How does one small protein hold a surface that changes character every few residues? The target offers a helix with a greasy stripe of leucines, arginines standing around it, and beside them strands and a loop rich in serine, threonine and aspartate. Each patch asks for a different side chain, yet a single binder must serve them all.

The target is ribosome-binding factor A from Chloroflexota, a protein that helps bacteria mature the small ribosomal subunit. The binder is a 75-residue minibinder. Every structure and every verdict on binding here comes from computed interface scores, not from laboratory measurement.

Target sequence: MSRRTLRINELIRDELSDIIRRETRDPRIDPSVVSITDVETTQDLRHAKVYVSVLGTEEERKAVMDALTAGRAFYRRLLGQRLSDLHHIPELHFKPDISIERGQRLTDILNQLARERGEARP

Starting binder sequence: DEERRLRHLEERARIIMELIIETLRILAGDPDLFEDLSPDEQDYVVRELRFLIERYFALEAQIRAAERRERRRDQ

The predicted pose of the binder on its target:
């Protein structure tokens, strides 16, 4: 991943966070419990995955993710206004941040394998 | 509200670091565990650990940026 792509990811993350905080009109989105945790932009700058963490119940998280996805053209338009120096603003794809779930799965699998090895030892 | 977001990011970063440390603790506690994994399992472990590390540093960068914004507003 290029240094330019990493910088673009940071710009999108920061500007989009501010847009969500200041410009969101959908009542399902409470900006105080929504955080963008990472942005991954393709090398051709056409697509950006936007990883989002939502504090709340599973139902509340789903409602926020649905609202963000429904509004992605709105957020892309505002992002383009803020990042007018970029030749092309990527299309936004909002994804839930499941990094904690992935890490728990990793440790669970390793613990299970370590336990099985201990049981097989004399 | 900005304080809630900062605490939320800090909590996630702490949990992810604990998962990184726990992964390393498991592997260090059984030195042959990783070597005895199949190639596919080894690839999985490396990929997931790398992902956790990258996510941790992305969160830390956001936390530092948010802290800088708060300092400016409190002046």
């Amino acid at each position: 991943m290029s240094r330019r792509t990493l910088r673009i990811n940071e710009l999108i993350r920061d500007e989009l966070s501010d847009i969500i905080r200041r410009e969101t009109r959908d009542p399902r989105i409470d900006p105080s419990v929504v955080s963008i945790t990472d942005v991954e932009t393709t090398q051709d700058l056409r697509h950006a995955k936007v990883y989002v963490s939502v504090l709340g119940t599973e139902e509340e998280r789903k409602a926020v993710m649905d609202a963000l996805t429904a509004g992605r053209a709105f957020y892309r338009r505002l992002l383009g206004q803020r990042l007018s120096d970029l030749h092309h603003i990527p299309e936004l794809h909002f994804k839930p941040d499941i990094s904690i779930e992935r890490g728990q799965r990793l440790t669970d699998i390793l613990n299970q394998l370590a336990r099985e090895r201990g049981e097989a030892r004399p | 509200d900005e304080e809630r977001r900062l605490r939320h990011l800090e909590e996630r970063a702490r949990i992810i670091m604990e998962l990184i440390i726990e992964t390393l603790r498991i592997l260090a506690g059984d030195p042959d565990l990783f070597e005895d994994l199949s190639p596919d399992e080894q690839d999985y472990v490396v990929r997931e650990l790398r992902f956790l590390i990258e996510r941790y540093f992305a969160l830390e960068a956001q936390i530092r940026a948010a802290e800088r914004r708060e300092r400016r507003r409190d002046q």

In the starting model, the binder's helix 1 crosses the target from R21 to L110, helix 3 runs alongside it, and the short helix 2 sits near the target's R117. This is the first best design so far.

## Acids at 22 and 48

What happens if two glutamates get shorter, with E to N at position 22 and E to D at position 48? On the binder's helix 1, E22 packs on the target's T107. On helix 3, E48 pairs its charge with R102 and packs on L106.

The variant is expected to be a weaker binder, so the starting design stays. N22 only grazes T107, and D48 keeps the salt bridge but loses L106. Probably the shorter side chains cover too little.

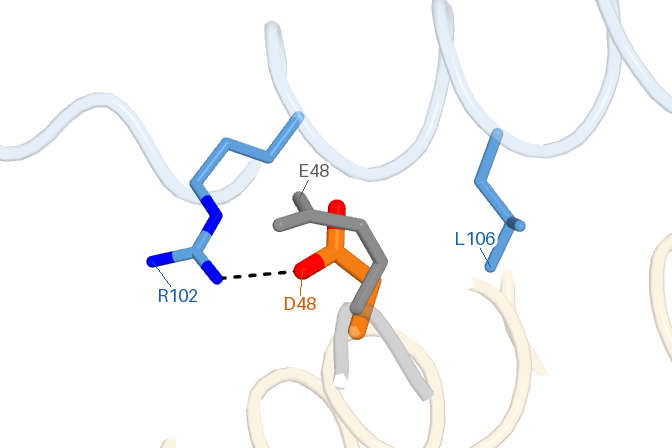
E to D at position 48, near the target's R102 and L106, with the old side chain gray, the new one orange and the target's residues blue. Throughout, dashed lines are the polar contacts of just the one model drawn; a bond that most other predictions lack is treated as absent in the text.

## Four changes across three helices

Can the binder take L to V at position 27, L to P at 33, D to T at 36 and R to Y at 55? L27 hardly meets L110, L33 packs on R117, and D36 forms a salt bridge with R117. R55 packs on D38 and S99 and pairs with the acids D38 and D97.

This variant is expected to be a much weaker binder and is set aside. V27 does pack on L110, but P33 has no lasting contact and T36 touches R117 without a charge. Y55 hydrogen-bonds to D97 and packs on T37, D97 and S99. One likely cost is the loss of charge pairs at 36 and 55, though four mutations share the result.

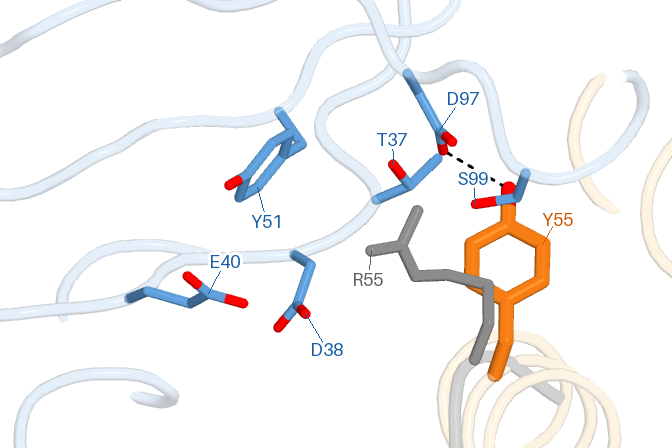
R to Y at position 55, near the target's T37, D38, D97 and S99.

## Trading charge for grease, and the reverse

Now try R to V at position 5, I to L at 26, D to L at 36 and A to D at 58. R5 lies loosely over several residues around S32, I26 packs on T107, L110 and N111, D36 pairs with R117, and A58 only brushes R13, T37 and D38.

What does the model say? It is expected to be a weaker binder, and the best design so far is unchanged. V5 packs on S32 and V33, and D58 gains a salt bridge with R13. But L26 loses T107, and L36 scarcely meets R117. An acid at 58 also sits near the target's D38, which may offset its new bridge.

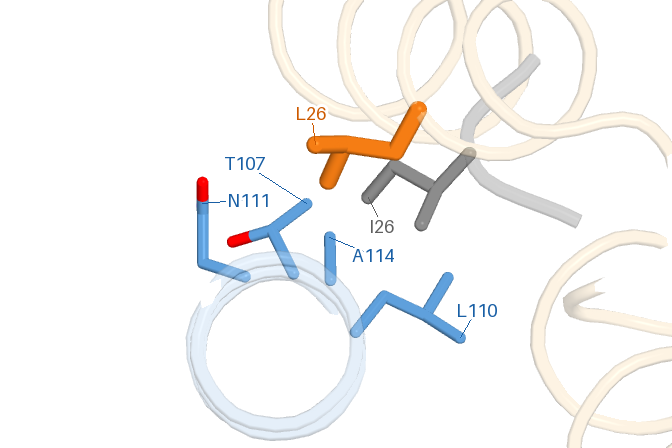
I to L at position 26, near the target's T107, L110 and N111.

## Polar groups over the leucines

How much polarity will the greasy stripe accept? The mutations are L to N at position 19, T to E at 23, L to A at 33 and Y to Q at 44. L19 packs on I100, G103 and Q104; T23 on L106; L33 on R117; Y44 on L106 and I109.

The variant is expected to be a far weaker binder and goes no further. The model finds no placement it trusts, so the new contacts can't be read. A fair inference is that polar or shrunken side chains give the greasy surface too little to hold.

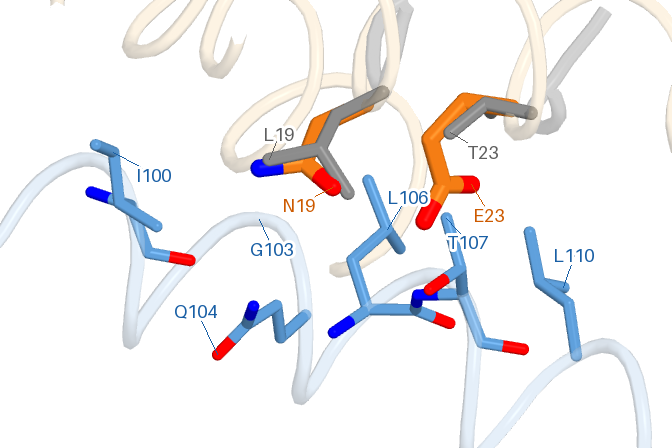
L to N at position 19 and T to E at 23, laid onto the earlier design's pose, near the target's I100, G103 and L106.

## Smaller side chains at 15 and 48

Do I to V at position 15 and E to A at 48 matter? I15 packs on I100, while E48 bridges R102 and packs on L106.

Together they are expected to make a weaker binder, so neither is kept. V15 still packs on I100 and A48 still packs on L106, but the bridge to R102 is gone, as is D30's bridge to R121. The missing charge pairs are the likelier cause.

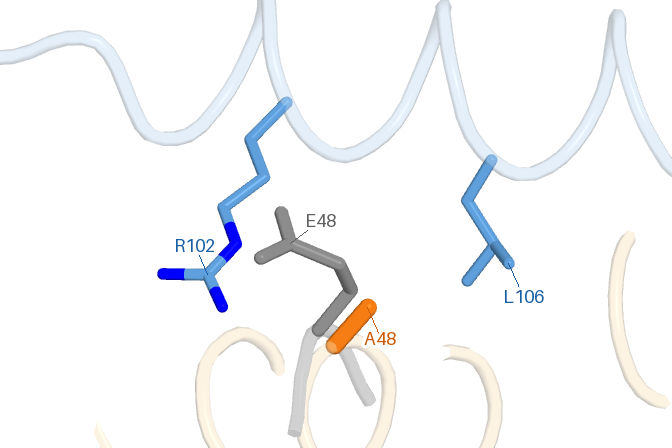
E to A at position 48, near the target's R102 and L106.

## Beta-branched residues at 22 and 48

Could a bulkier greasy residue stand in for that glutamate? This variant has E to T at position 22 and E to V at 48. The old pair packs on T107 and on L106, with E48 also bridging R102.

It is expected to be a weaker binder, and the best design so far holds. T22 keeps T107, and V48 packs on both R102 and L106. Packing survives at 48 but charge does not, which suggests that R102 wants an acid.

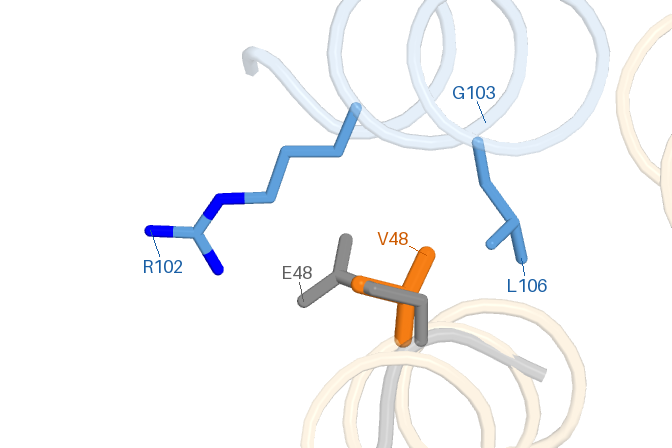
E to V at position 48, near the target's R102, G103 and L106.

## Four residues, two ends of the site

What if E to F at position 2, R to I at 5, H to S at 8 and Y to H at 44 arrive together? E2 bridges R21, R5 makes only loose contacts, H8 hydrogen-bonds to S53 and packs on S53 and L55, and Y44 packs on L106 and I109.

The result is expected to be a weaker binder and is not carried forward. The whole pose shifts. F2, S8 and H44 have no steady contact, and I5 just brushes V33 and L55. Lost charge and lost bulk both plausibly contribute.

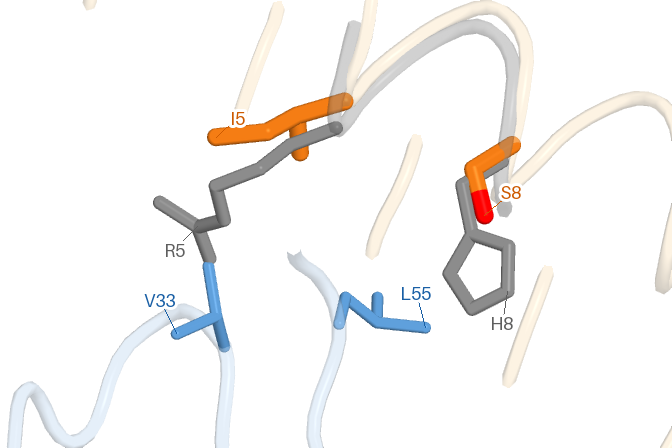
R to I at position 5 and H to S at 8, with the old binder laid onto the new pose, near the target's V33 and L55.

## Two tryptophans and two swapped acids

Is there room for E to D at position 2, T to W at 23, D to E at 30 and E to W at 48? E2 bridges R21, T23 packs on L106, D30 bridges R117 and R121, and E48 serves R102 and L106.

This one is expected to be a much weaker binder, leaving the best design so far in place. No trustworthy pose emerges, so the contacts are unknown. The two large tryptophans may simply be too big for their places.

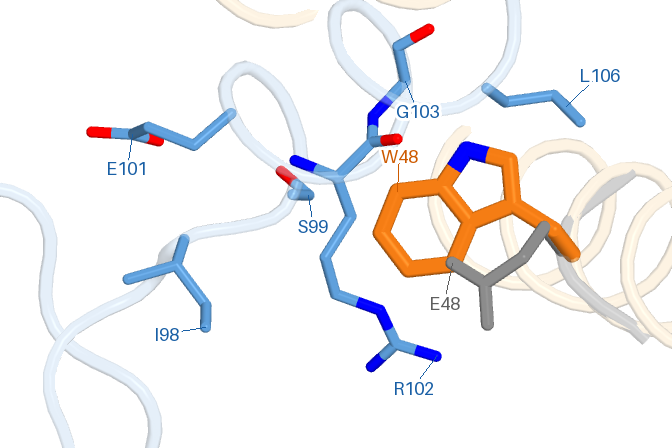
E to W at position 48, laid onto the earlier design's pose, near the target's S99, R102 and L106.

## A lysine for an arginine, with company

Does the kind of positive charge matter at position 55? Here R to K at 55 comes with D to N at 1, E to L at 22 and D to Y at 36. D1 packs on S32, E22 on T107, D36 bridges R117, and R55 pairs with D38 and D97.

The variant is expected to bind about as well as before, so the best design so far stays. K55 keeps both bridges and its packing on S99. L22 still packs on T107, Y36 packs on R117, and N1 barely reaches S32. Retaining the charge at 55 probably helps.

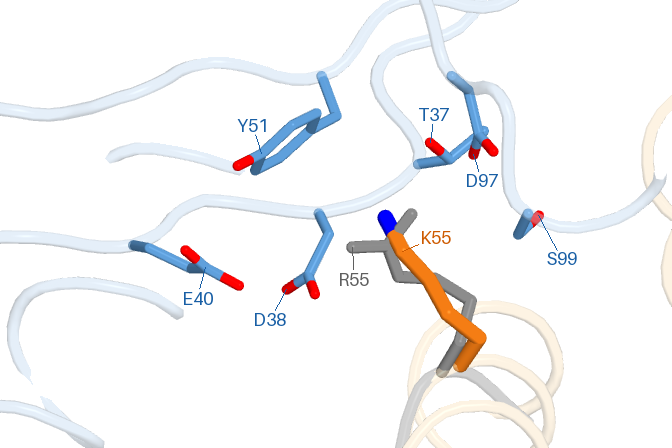
R to K at position 55, near the target's T37, D38, D97 and S99.

## Helix 1 under revision

What does helix 1 need at positions 9 and 12? The mutations are L to A at 9, R to P at 12, D to E at 1 and E to F at 22. L9 packs on S35. R12 hydrogen-bonds to S53 and S99, packs on S53 and I100, and bridges D97. D1 packs on S32 and E22 on T107.

Expect a far weaker binder; nothing is kept. E1 and A9 have no steady contact and P12 only grazes I100, while F22 packs on T107 and N111. Lost bulk at 9 and 12 is a likely part of the cause.

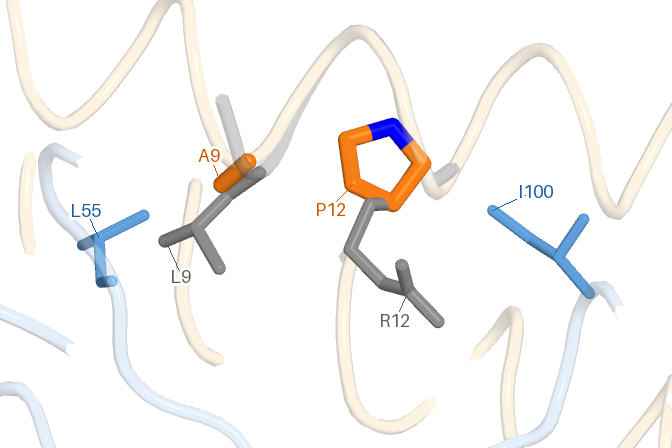
L to A at position 9 and R to P at 12, with the old binder laid onto the new pose, near the target's L55 and I100.

## Moving an aromatic ring

Can the ring move from position 51 to 48, by E to Y at 48 and F to L at 51? E48 bridges R102 and packs on L106; F51 packs on S99 and R102.

The pair is expected to be a much weaker binder, and the best design so far remains. No reliable pose appears, so the new contacts stay hidden. Losing the acid that faces R102 may be one reason.

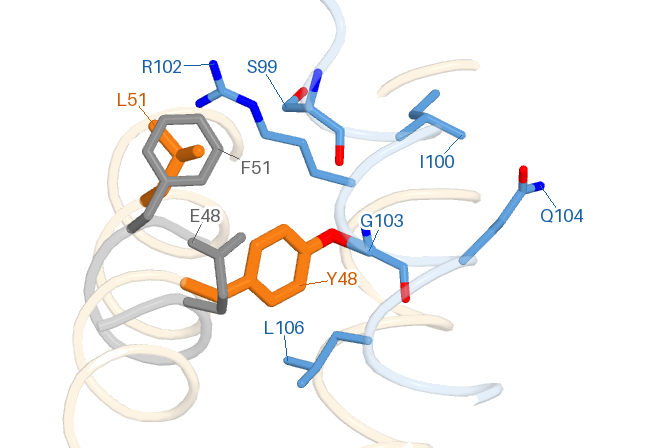
E to Y at position 48 and F to L at 51, near the target's S99, R102 and L106.

## Rings along helix 1

Suppose helix 1 takes L to I at position 9, R to F at 12, I to S at 15 and L to F at 19. L9 packs on S35, I15 on I100, and L19 on I100, G103 and Q104. R12 has its hydrogen bonds to S53 and S99 and its bridge to D97.

This variant is expected to be a stronger binder and becomes the best design so far. F12 gives up those polar bonds but packs on T37, S53, D97, S99 and I100. I9 and F19 keep their contacts, while S15 barely meets I100. The broad aromatic surface at 12 is a plausible source of the gain, though no variant isolates it.

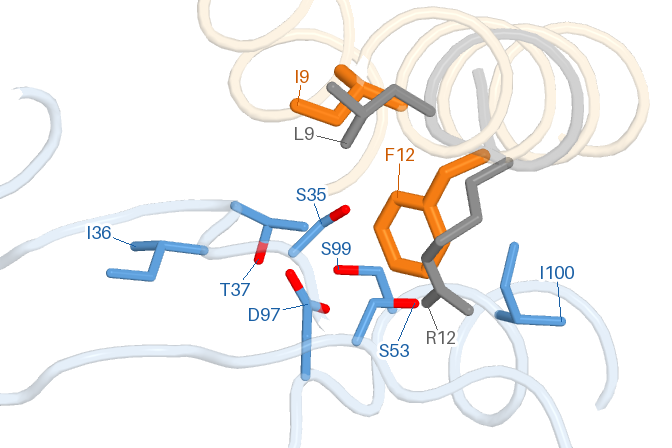
L to I at position 9 and R to F at 12, near the target's S35, T37, S53, D97 and I100.

## Asparagine at 8 and 62

Will asparagine do for H to N at position 8 and Q to N at 62? H8 now hydrogen-bonds to S35 and S53 and packs on S35, S53, V54 and L55. Q62 packs on R13 and hydrogen-bonds to the backbone of T37.

The variant is expected to be a weaker binder and is dropped. N8 packs only on L55 and bonds to the backbone of S32. N62 keeps R13 and bonds to the backbone of I36 instead. Asparagine is smaller than histidine, which probably explains the thinner packing at 8.

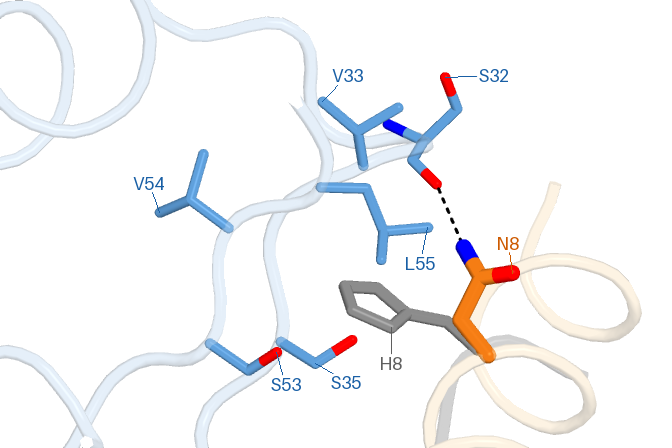
H to N at position 8, near the target's S35, S53, V54 and L55.

## Two positive charges on helix 3

Can two residues share the work near D38 and D97? The mutations are R to K at position 55 and A to R at 58. R55 hydrogen-bonds to T37, packs on T37 and D38, and bridges D97; A58 has no steady contact.

It is expected to be a stronger binder, and both mutations are carried forward. K55 keeps D97 and a hydrogen bond to T37 and packs on S99, while R58 packs on D38 and bridges it. An added positive charge beside an acid is the likely benefit.

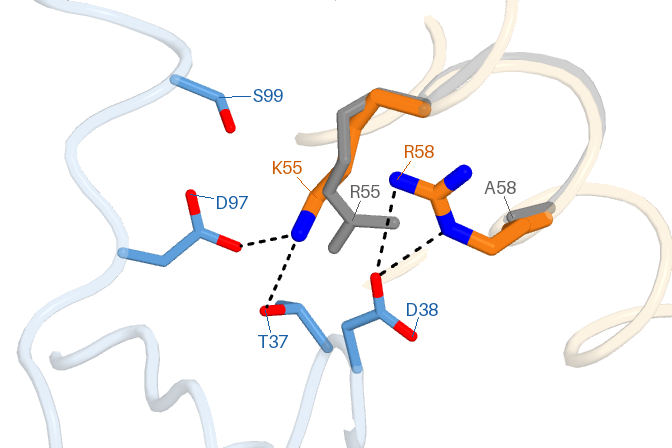
R to K at position 55 and A to R at 58, near the target's T37, D38, D97 and S99.

## Fine tuning at 9 and 19

Do I to L at position 9 and F to Y at 19 change much? I9 packs on S35; F19 packs on I100, G103, Q104 and T107.

The variant is expected to bind about equally well, so the best design so far is kept. L9 still packs on S35. Y19 loses I100 but keeps the other three, and S15 now packs on I100. Similar size and shape probably account for the small effect.

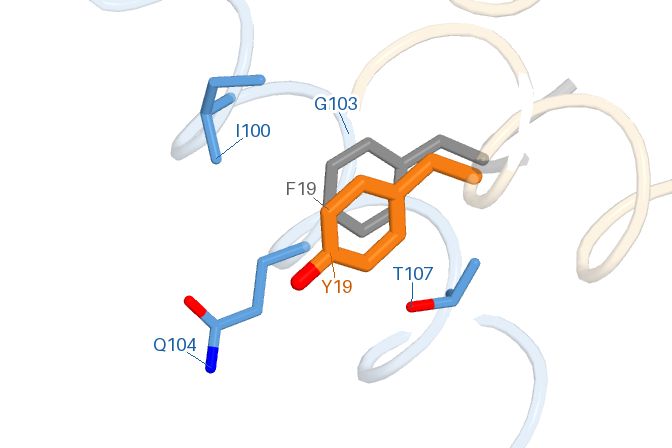
F to Y at position 19, near the target's I100, G103, Q104 and T107.

## Arginine back at 12

What if F to R at position 12 joins F to H at 19, D to E at 40 and K to R at 55? F12 packs on five target residues, F19 on four, D40 on none, and K55 bridges D97 and hydrogen-bonds to T37.

Expect a weaker binder; the best design so far stands. R12 recovers its bonds to S53 and S99 and its bridge to D97, but loses T37. H19 keeps only G103 and Q104, E40 touches nothing steadily, and R55 bridges D38 and D97. Reduced aromatic packing is a reasonable suspect.

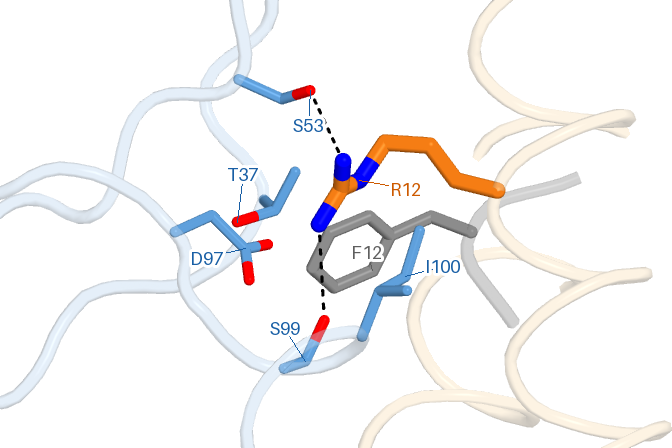
F to R at position 12, near the target's T37, S53, D97, S99 and I100.

## A reversed charge at 36

Does helix 2 need its acid? F to Y at position 19 is paired with D to R at 36. F19 packs as before, and D36 packs on R117 and bridges it.

The variant is expected to be level with the best design so far, which is retained. Y19 again loses only I100. R36 sits near R121, like charge facing like, and D30 loses its bridge to R117. The contacts don't clearly show what makes up for this.

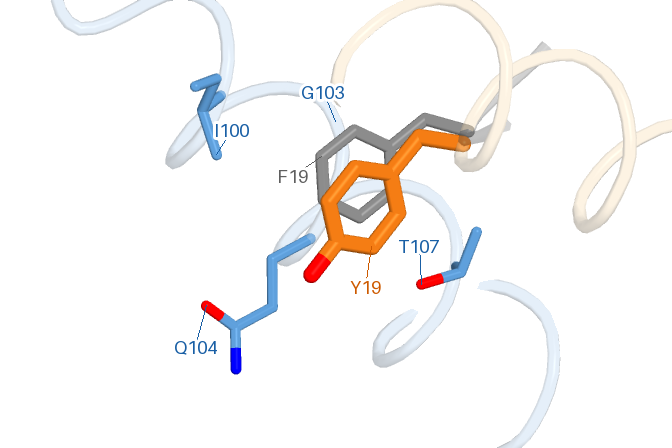
F to Y at position 19, near the target's I100, G103, Q104 and T107.

## A ring on helix 2

And if that arginine comes with L to F at position 33? L33 packs on L113 and R117, and D36 bridges R117.

No real change is expected in binding, and neither mutation is adopted. F33 spreads over L110, L113, A114 and R117, while R36 barely touches R117. The binder's E41 now bridges R117, which may compensate for the lost acid.

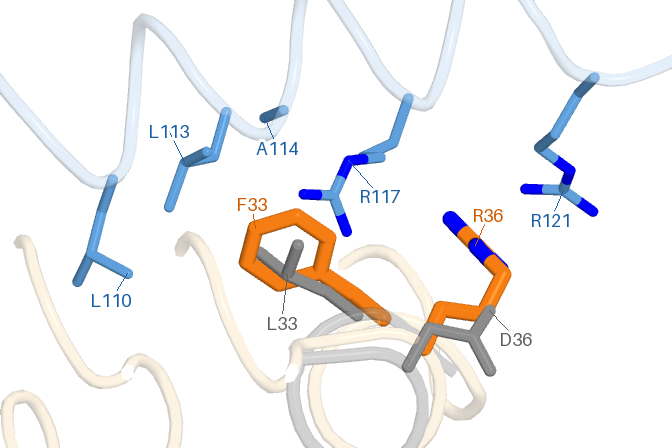
L to F at position 33 and D to R at 36, near the target's L110, L113, A114 and R117.

## An acid for R21, a hydroxyl for S99

Can R to E at position 5 and F to Y at 51 add polar bonds? R5 sits near R21, two positive charges together; F51 packs on S99 and R102.

The variant is expected to be a binder of much the same strength, so the best design so far is unchanged. E5 bridges R21 and hydrogen-bonds to S17, and Y51 adds a hydrogen bond to S99 while keeping its packing. The contacts alone don't explain why these additions bring no gain.

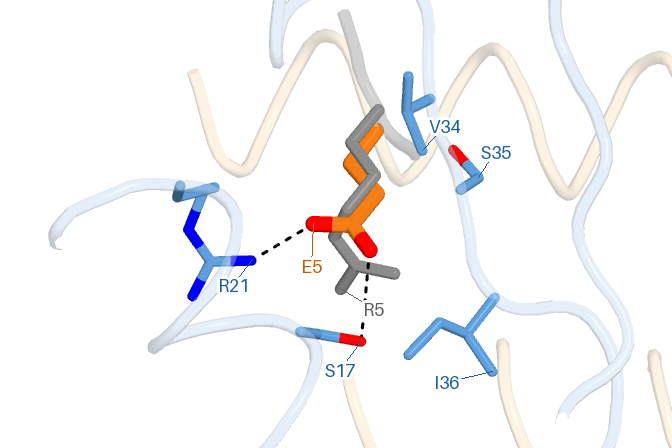
R to E at position 5, near the target's S17, R21 and S35.

## Where the design ends up

Which design leads overall? It is the one that gains K55 and R58 on top of I9, F12, S15 and F19. It is expected to be a far stronger binder than the starting design.

Final binder sequence: DEERRLRHIEEFARSIMEFIIETLRILAGDPDLFEDLSPDEQDYVVRELRFLIEKYFRLEAQIRAAERRERRRDQ

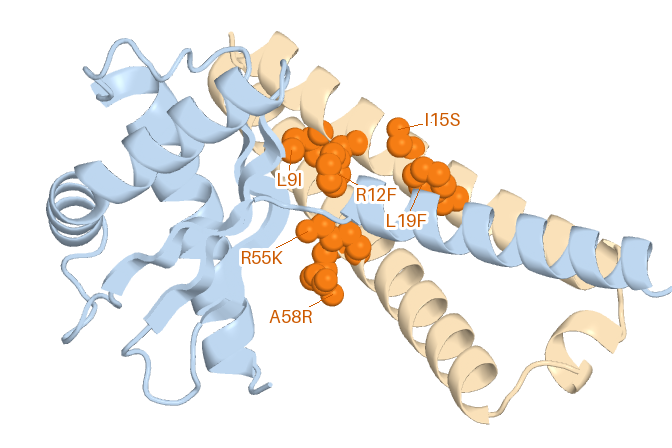
The whole final complex, with the target pale blue, the binder pale orange, and the side chains that differ from the start as orange spheres.

## What this target wants from a binder

Every variant combines mutations, so these are leanings in the predictions, not isolated effects. On helix 1, they favor a broad aromatic at 12 and an aromatic at 19, where F and Y fare alike. They favor a leucine or isoleucine at 9, over S35, and the histidine at 8, near S53 and L55.

On helix 3, they favor glutamate at 48, which answers R102 and covers L106; every replacement tried there sits in a weaker variant. An aromatic suits 51 and tyrosine suits 44. Positive side chains suit 55 and 58, facing D97 and D38.

Helix 2 is more forgiving: 33 accepts L or F, and 36 tolerates even a reversed charge in some settings. What the predictions advise against is polar or shrunken residues over the leucine stripe, an acid at 58, proline at 12 or 33, and giving up the acid that faces R102.